The binder, a nanobody, covers a surface of loops and helices on a DUF4376 domain-containing protein from Marinobacter.

Target: MKRSLQLNPDNRPATWAQIRERRDAHETAPIATAFGTFDCDPRSDARMAGSIELFDSLPTLQEGKLIWKRADNSFIQLTKAELEQVYAEVKTNRAARGAILHVKAEQFRQMSPAPTPAQLADLSFWLEE

Starting binder: QVQLVESGGGLVQAGDSLRLSCAASGRTKYIQSMGWFRQAPGKERERVASIQLSDGSTDYADSVKGRFTISRDNAKRTLYLQMNTLKPEDTAVYYCAAFSLRPKEYWGQGTQVTVSS

In silico complex, binder last:
């Protein structure tokens, strides 16, 4: 059993760099939707937007559906309308979460002591009600 | 720490209507959408209907369009599914689900709907 006085980097107040790193990681965490959970990093966003724009021209699966890989590596077949709904949900929810995270990061920066890296690793800590 | 409890299932005859309810409790602030799903024995769970909590927009599976209506009572934190003109192929366990910014999915325990011919 480790002593309570042992210095552990995870128990020290986070630096501003550590706070920003976690903010940025959480901002691009996957987004849960009624169609499953989707990646929302910039590359995934560009691919989804482009697939919608060019949907009718894609060499799609039969019956007008496009195969899409979800964040858990499962696959879903989506019509254009369904892909548009997924994209709207992902964009809206990522933007809402990003706004919360950026405000929270500045609040944590000003705390004395700042949260620990272990606390910051938990996205729920950032989204407390 | 979101709890979802479904009710309103049962045994009915083809052509009948049922209304399912889903009561949500707990930490619901960051729930962005909710939906109804169903799973028949030996089949994968499928989406039936969903609703966006921000603007009330809805989406339905083709198999239920025109027959089912999803709605929400914000004051009671309750999601509904009105199921009209039920068919034997609607027989399934129906699940309520909620989707949060944490990418968390919350699921109820399900309610059985059985439609006899």
């Amino acid at each position: 059993m480790k002593r309570s006085l042992q210095l552990n980097p995870d128990n020290r107040p986070a630096t501003w760099a550590q706070i920003r790193e976690r903010r940025d990681a959480h901002e691009t965490a996957p987004i849960a939707t009624a169609f499953g959970t989707f990646d929302c990093d910039p590359r995934s966003d560009a691919r989804m937007a482009g697939s919608i724009e060019l949907f009718d021209s894609l060499p799609t699966l039969q019956e007008g559906k496009l195969i899409w890989k979800r964040a858990d590596n499962s696959f879903i077949q989506l019509t254009k309308a369904e892909l548009e709904q997924v994209y709207a949900e992902v964009k809206t929810n990522r933007a809402a979460r990003g706004a919360i995270l950026h405000v929270k990061a500045e609040q944590f920066r000003q705390m004395s002591p700042a949260p620990t890296p272990a606390q910051l690793a938990d996205l729920s800590f950032w989204l407390e009600e | 720490q979101v709890q979802l409890v479904e009710s309103g299932g049962g045994l009915v005859q083809a052509g009948d209507s049922l209304r399912l309810s889903c009561a949500a409790s707990g930490r619901t602030k960051y729930i962005q959408s909710m939906g109804w799903f169903r799973q028949a024995p030996g089949k994968e769970r499928e989406r039936v209907a969903s609703i966006q909590l921000s603007d009330g927009s809805t989406d339905y599976a083709d198999s239920v369009k025109g027959r089912f209506t999803i709605s929400r009572d914000n004051a009671k934190r309750t999601l509904y599914l009105q199921m009209n003109t039920l068919k034997p192929e609607d027989t399934a366990v129906y699940y309520c689900a909620a989707f949060s910014l944490r990418p968390k999915e919350y699921w109820g325990q399900g309610t059985q709907v059985t439609v006899s011919s």

Numbering runs sequentially along each chain, without an antibody scheme. All structures and binding outcomes here are computed, not measured. Each design makes substitutions in the baseline, the best binder so far.

## Design 1

Do F99I, R102L and E105T together improve or worsen binding?

Prediction: They improve it, and all three carry forward. In CDR3, Ile99 keeps phenylalanine's contacts with target Ala32, Thr33 and Ala34. Leu102 trades a hydrogen bond to target Leu127 for packing against it, while Thr105 gives up a hydrogen bond to target Thr37. No single substitution can take the credit.

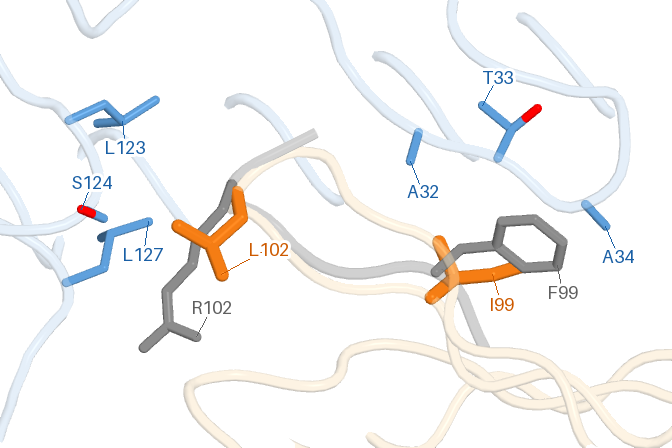
F99I and R102L near target Ala32–Ala34 and Leu127, with old side chains gray, new ones orange and target residues blue. Only one of the repeated predictions is pictured each time, with dashes for its possible hydrogen bonds; the description keeps to bonds found in a majority of the models.

## Design 2

Does S50A sacrifice binding strength?

Prediction: Yes, so the baseline stands. CDR2's Ser50 only grazes target Ala34 and Glu89, and alanine reaches just Ala34. The hydroxyl may suit this partly polar spot, though such faint contacts explain little.

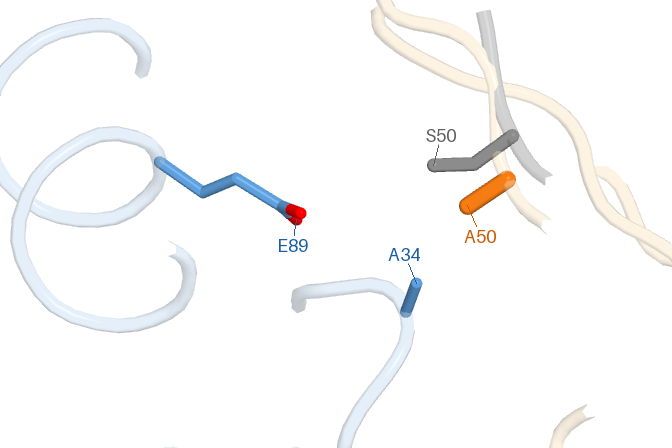
S50A near target Ala34 and Glu89.

## Design 3

Is Q32K with I99M and P103F an upgrade?

Prediction: No, a large downgrade, with no reliable placement on the target. In the baseline, CDR1's Gln32 meets target Asn93, while Ile99 and Pro103 lie against the target loop around Ala32. Phenylalanine may be too bulky to replace that proline.

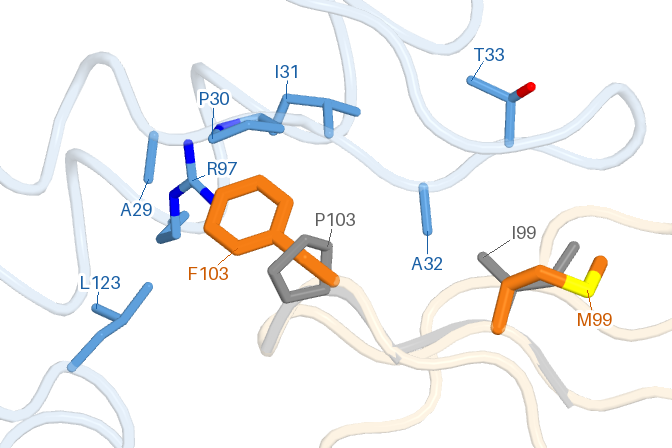
P103F and I99M laid onto the earlier design's pose, near target Ala29–Thr33.

## Design 4

Does I99F strengthen binding?

Prediction: Yes, greatly, and it joins the baseline. Phe99 touches the same target residues, Ala32 to Ala34, but its flat ring probably covers their small side chains better. Binder Gln52 also regains a hydrogen bond to target Glu89, although Pro103 loses some packing.

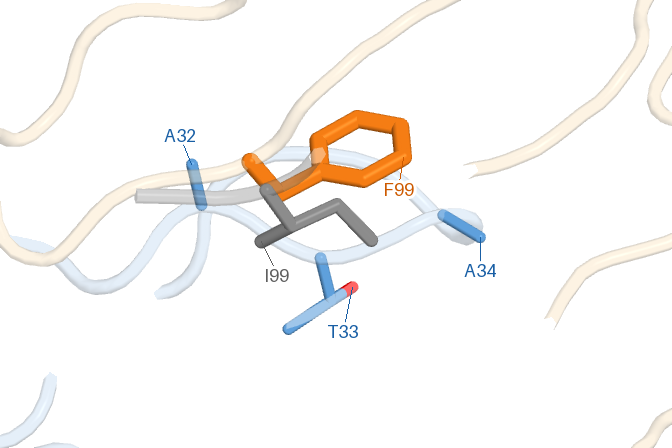
I99F against target Ala32, Thr33 and Ala34.

## Design 5

Does L102R favor or disfavor binding?

Prediction: It disfavors binding and is dropped. Leu102 rests on target Leu123, Ser124 and Leu127. Arginine hydrogen-bonds to Leu127's backbone but packs only on that residue, plausibly a poor trade when its charge finds no partner.

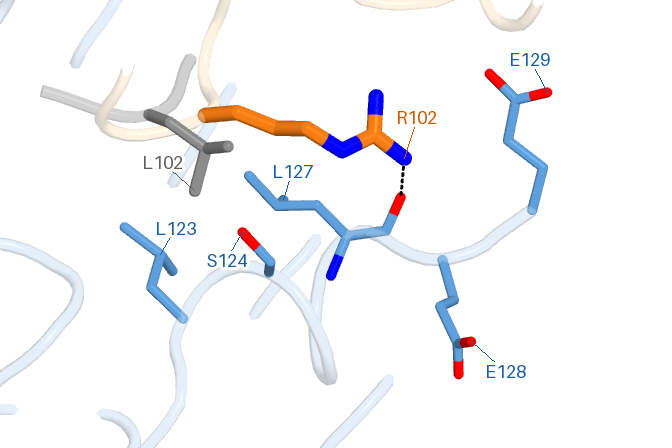
L102R near target Leu123, Ser124 and Leu127.

## Design 6

Does binding get worse or better with Y30I?

Prediction: Most likely neither, so Tyr30 stays. This CDR1 ring packs on target Ile100 and Leu127, whereas isoleucine only brushes Leu127. New hydrogen bonds from binder Arg27 to target Ser124 and Leu127 may compensate.

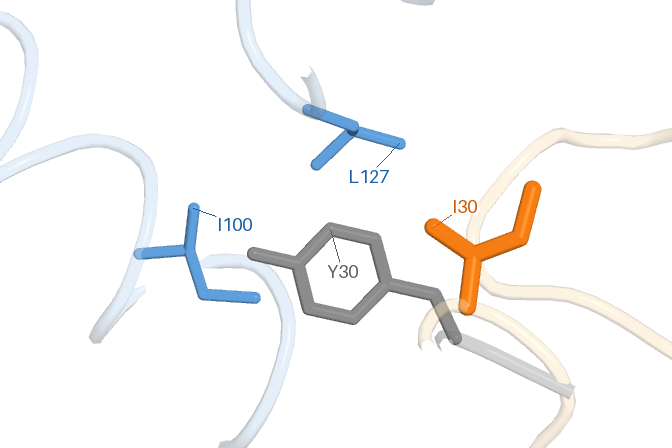
Y30I near target Ile100 and Leu127.

## Design 7

Do Q52M, L102R and K104R improve or worsen binding?

Prediction: They worsen it sharply. In CDR2, Met52 packs on target Glu89 and Thr92 but loses glutamine's hydrogen bond to Glu89, a likely cost. Arg102 again sheds packing, and Arg104, like lysine, hardly reaches target Ala32.

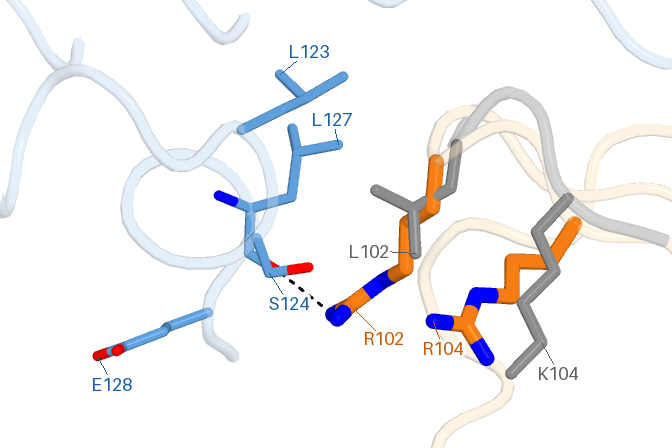
L102R and K104R near target Leu123, Ser124 and Leu127.

## Design 8

Do Y30F, L101Y and P103K sacrifice binding strength?

Prediction: Yes, heavily, and no dependable pose emerges. Baseline Leu101 fits against target Asn93, Ala96 and Arg97, and Pro103 against target Pro30. A larger ring or the loss of proline's rigidity could upset CDR3, while Phe30 removes a hydroxyl from CDR1.

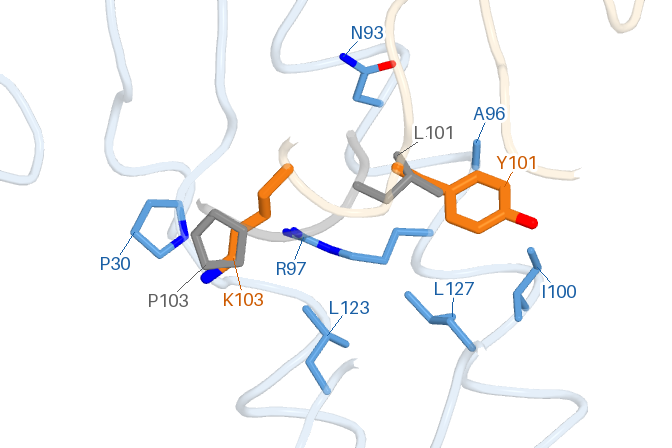
L101Y and P103K near target Pro30, Asn93 and Arg97.

## Design 9

Is F99P with P103Y and T105I an upgrade?

Prediction: No, a steep downgrade, leaving the binder's position uncertain. All three sites face the target loop from Pro30 to Thr37. Removing the Phe99 ring and relocating a proline may reshape CDR3.

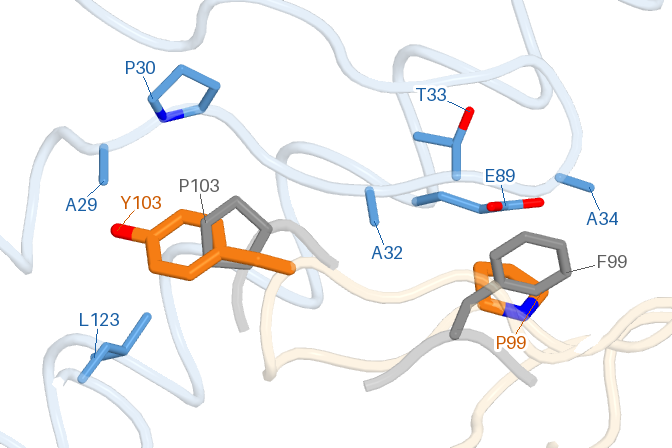
P103Y and F99P near target Pro30 and Ala32–Ala34.

## Design 10

Do S50P, L101F and L102R strengthen binding?

Prediction: No, it gets much weaker. Pro50 packs on target Ala34, Phe101 extends to target Ile100 and Leu127, and Arg102 hydrogen-bonds to target Ala32 and Ser124. These added contacts do not explain the loss. Proline may strain the strand leading into CDR2.

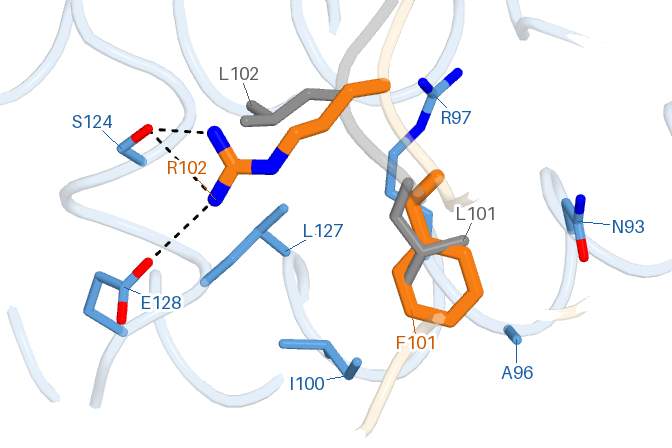
L101F and L102R near target Arg97, Ile100, Ser124 and Leu127.

## Design 11

Do R27G, F99Y and L102I favor or disfavor binding?

Prediction: They strongly disfavor it. Gly27 removes CDR1's salt bridge to target Glu128, and Ile102 misses target Leu123. Tyr99 keeps phenylalanine's partners but brings a hydroxyl to a largely nonpolar patch. Any of these could contribute.

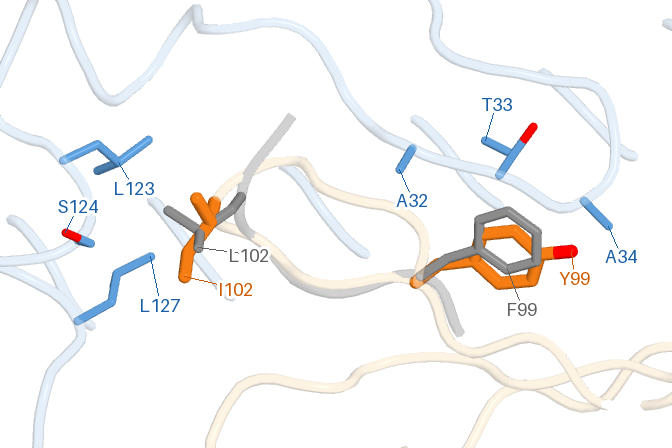
F99Y and L102I near target Ala32–Ala34, Leu123 and Leu127.

## Design 12

Does binding get worse or better with S33E?

Prediction: Most likely neither, and Ser33 stays. This CDR1 serine scarcely meets target Glu89. Glutamate packs on target Ala34 and hydrogen-bonds to its backbone, but repulsion from Glu89 may cancel the gain.

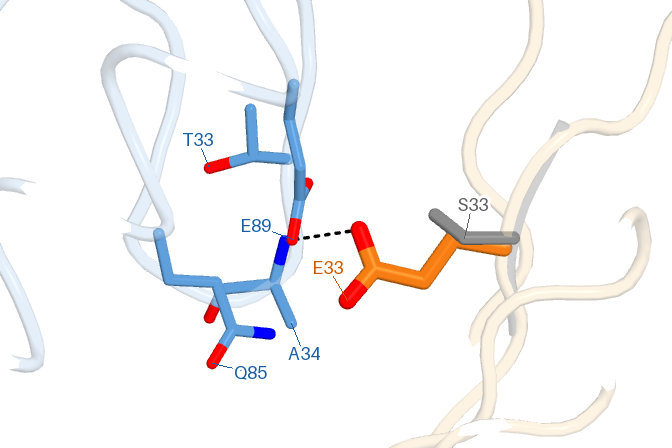
S33E near target Ala34 and Glu89.

## Design 13

Do S100D, L102R and K104R improve or worsen binding?

Prediction: They improve it and form the new baseline. Arg102 now makes a salt bridge with target Glu129, Arg104 hydrogen-bonds to target Ser124, and binder Thr28, Lys29 and Tyr30 gain contacts with Glu129. Both arginines appeared in Design 7 without these bonds. Asp100, like serine, only skims target Ala32, so it may act indirectly by positioning CDR3.

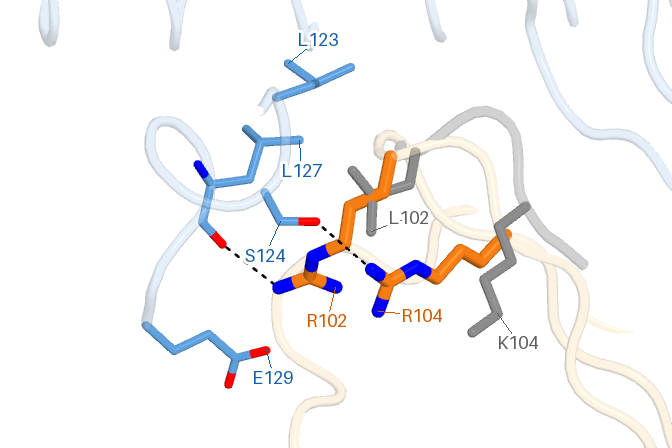
L102R and K104R near target Ser124, Leu127 and Glu129.

## Design 14

Does Q52L sacrifice binding strength?

Prediction: Yes, a great deal. Leu52 packs on target Ala88 and Glu89 but cannot hydrogen-bond to the carboxylate, and binder residues 28 to 30 lose contacts with target Glu129. Binder Ser33 bonds to Glu89 instead, evidently not enough. As with methionine, a nonpolar side chain seems ill suited here.

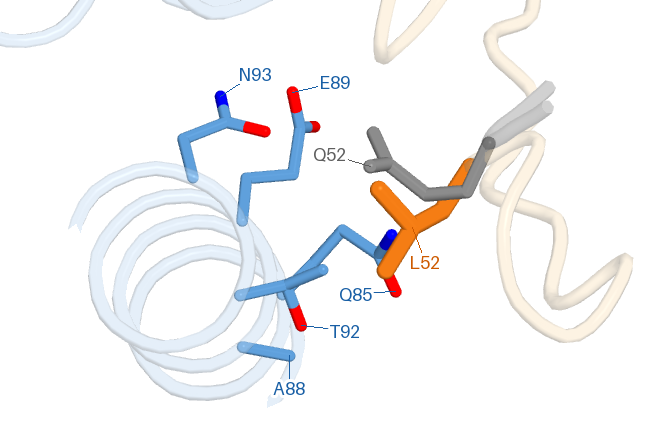
Q52L near target Ala88 and Glu89.

## Design 15

Is Q32T with D100M and R102M an upgrade?

Prediction: No, a downgrade. Thr32 adds a hydrogen bond to target Asn93, and Met100 stays peripheral. Met102 packs on target Leu123, Ser124 and Leu127 but forfeits the Glu129 salt bridge. CDR1 also loses contacts with Glu129, and together these losses may outweigh the gains.

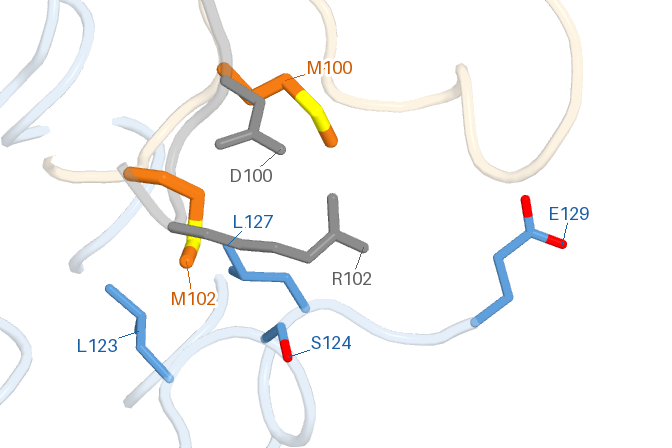
R102M and D100M near target Leu123, Ser124, Leu127 and Glu129.

## Design 16

Do F99I, L101W and R102V strengthen binding?

Prediction: No, it weakens greatly, with no trustworthy pose. Ile99 has already scored below phenylalanine, valine cannot pair with target Glu129, and tryptophan may crowd target Asn93 and Arg97.

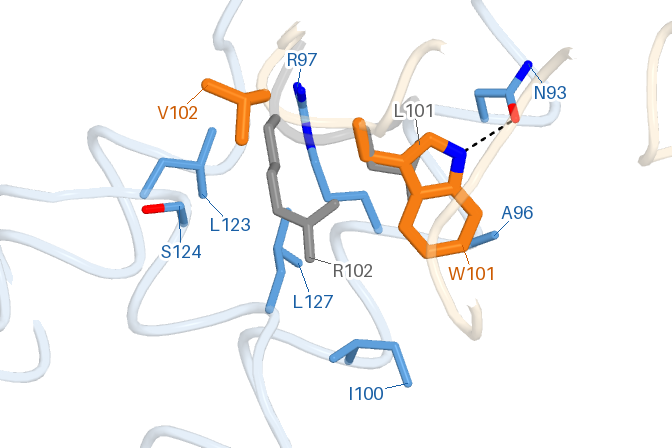
L101W and R102V near target Asn93, Arg97 and Leu127.

## Design 17

Do D59T, F99L and R104Q favor or disfavor binding?

Prediction: They disfavor it markedly, and the placement is unresolved. CDR2's Asp59 only borders target Phe35 and Gln85. Losing the Phe99 ring or Arg104, which bonds to target Ser124, seems likelier to matter.

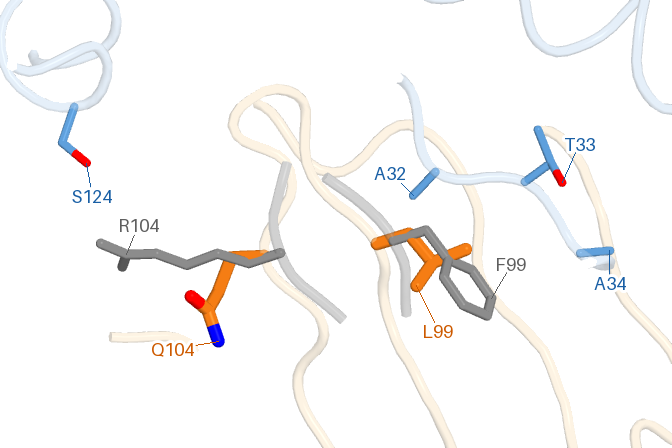
F99L and R104Q near target Ala32–Ala34 and Ser124.

## Design 18

Does binding get worse or better with S54N, D59T and L101E?

Prediction: Most likely much worse, without a credible pose. Ser54 and Asp59 sit at the fringe of CDR2's contacts. Glu101 puts a charge where leucine packs on target Asn93 and Arg97, which may be costly despite the nearby arginine.

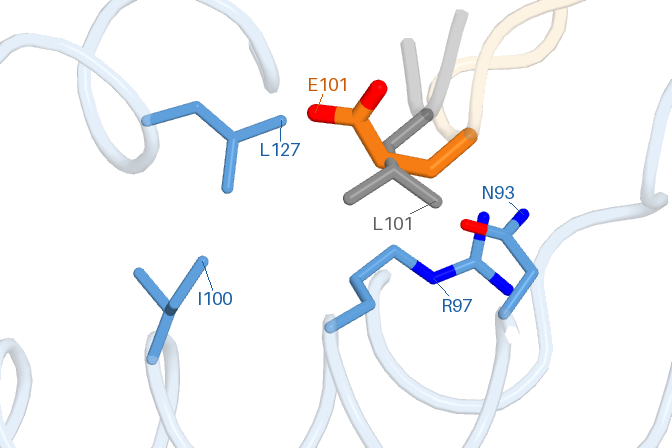
L101E near target Asn93, Arg97 and Ile100.

## What the target wants

The best binder is Design 13, which differs from the start by S100D, K104R and E105T. It is predicted to bind far better, with a confidently modelled interface.

Final binder: QVQLVESGGGLVQAGDSLRLSCAASGRTKYIQSMGWFRQAPGKERERVASIQLSDGSTDYADSVKGRFTISRDNAKRTLYLQMNTLKPEDTAVYYCAAFDLRPRTYWGQGTQVTVSS

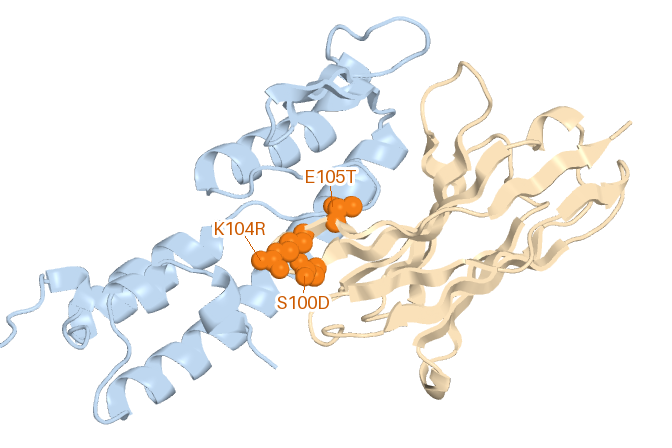
The final complex, with target pale blue, binder pale orange and side chains that differ from the start as orange spheres.

The predictions favor a phenylalanine ring at binder position 99, over target Ala32 to Ala34, and a hydrogen-bonding glutamine at 52, facing target Glu89. Single substitutions support both, along with serine at 50. At 102, arginine is favored alongside Asp100 and Arg104, where it reaches target Glu129; without those neighbors, leucine does better.

Binder residues 27 to 30 also hold Glu129, though position 30 tolerates isoleucine in the one setting tried. Framework Phe37 and Arg47, never varied, pack on target Ala34, and Arg47 pairs with target Glu82.

The predictions favor keeping compact, nonpolar Leu101 against target Asn93 and Arg97, and rigid Pro103 against target Pro30, although both change only in combinations. They argue against nonpolar side chains at 52, aromatic or acidic ones at 101, and choosing a substitution simply because it adds contacts.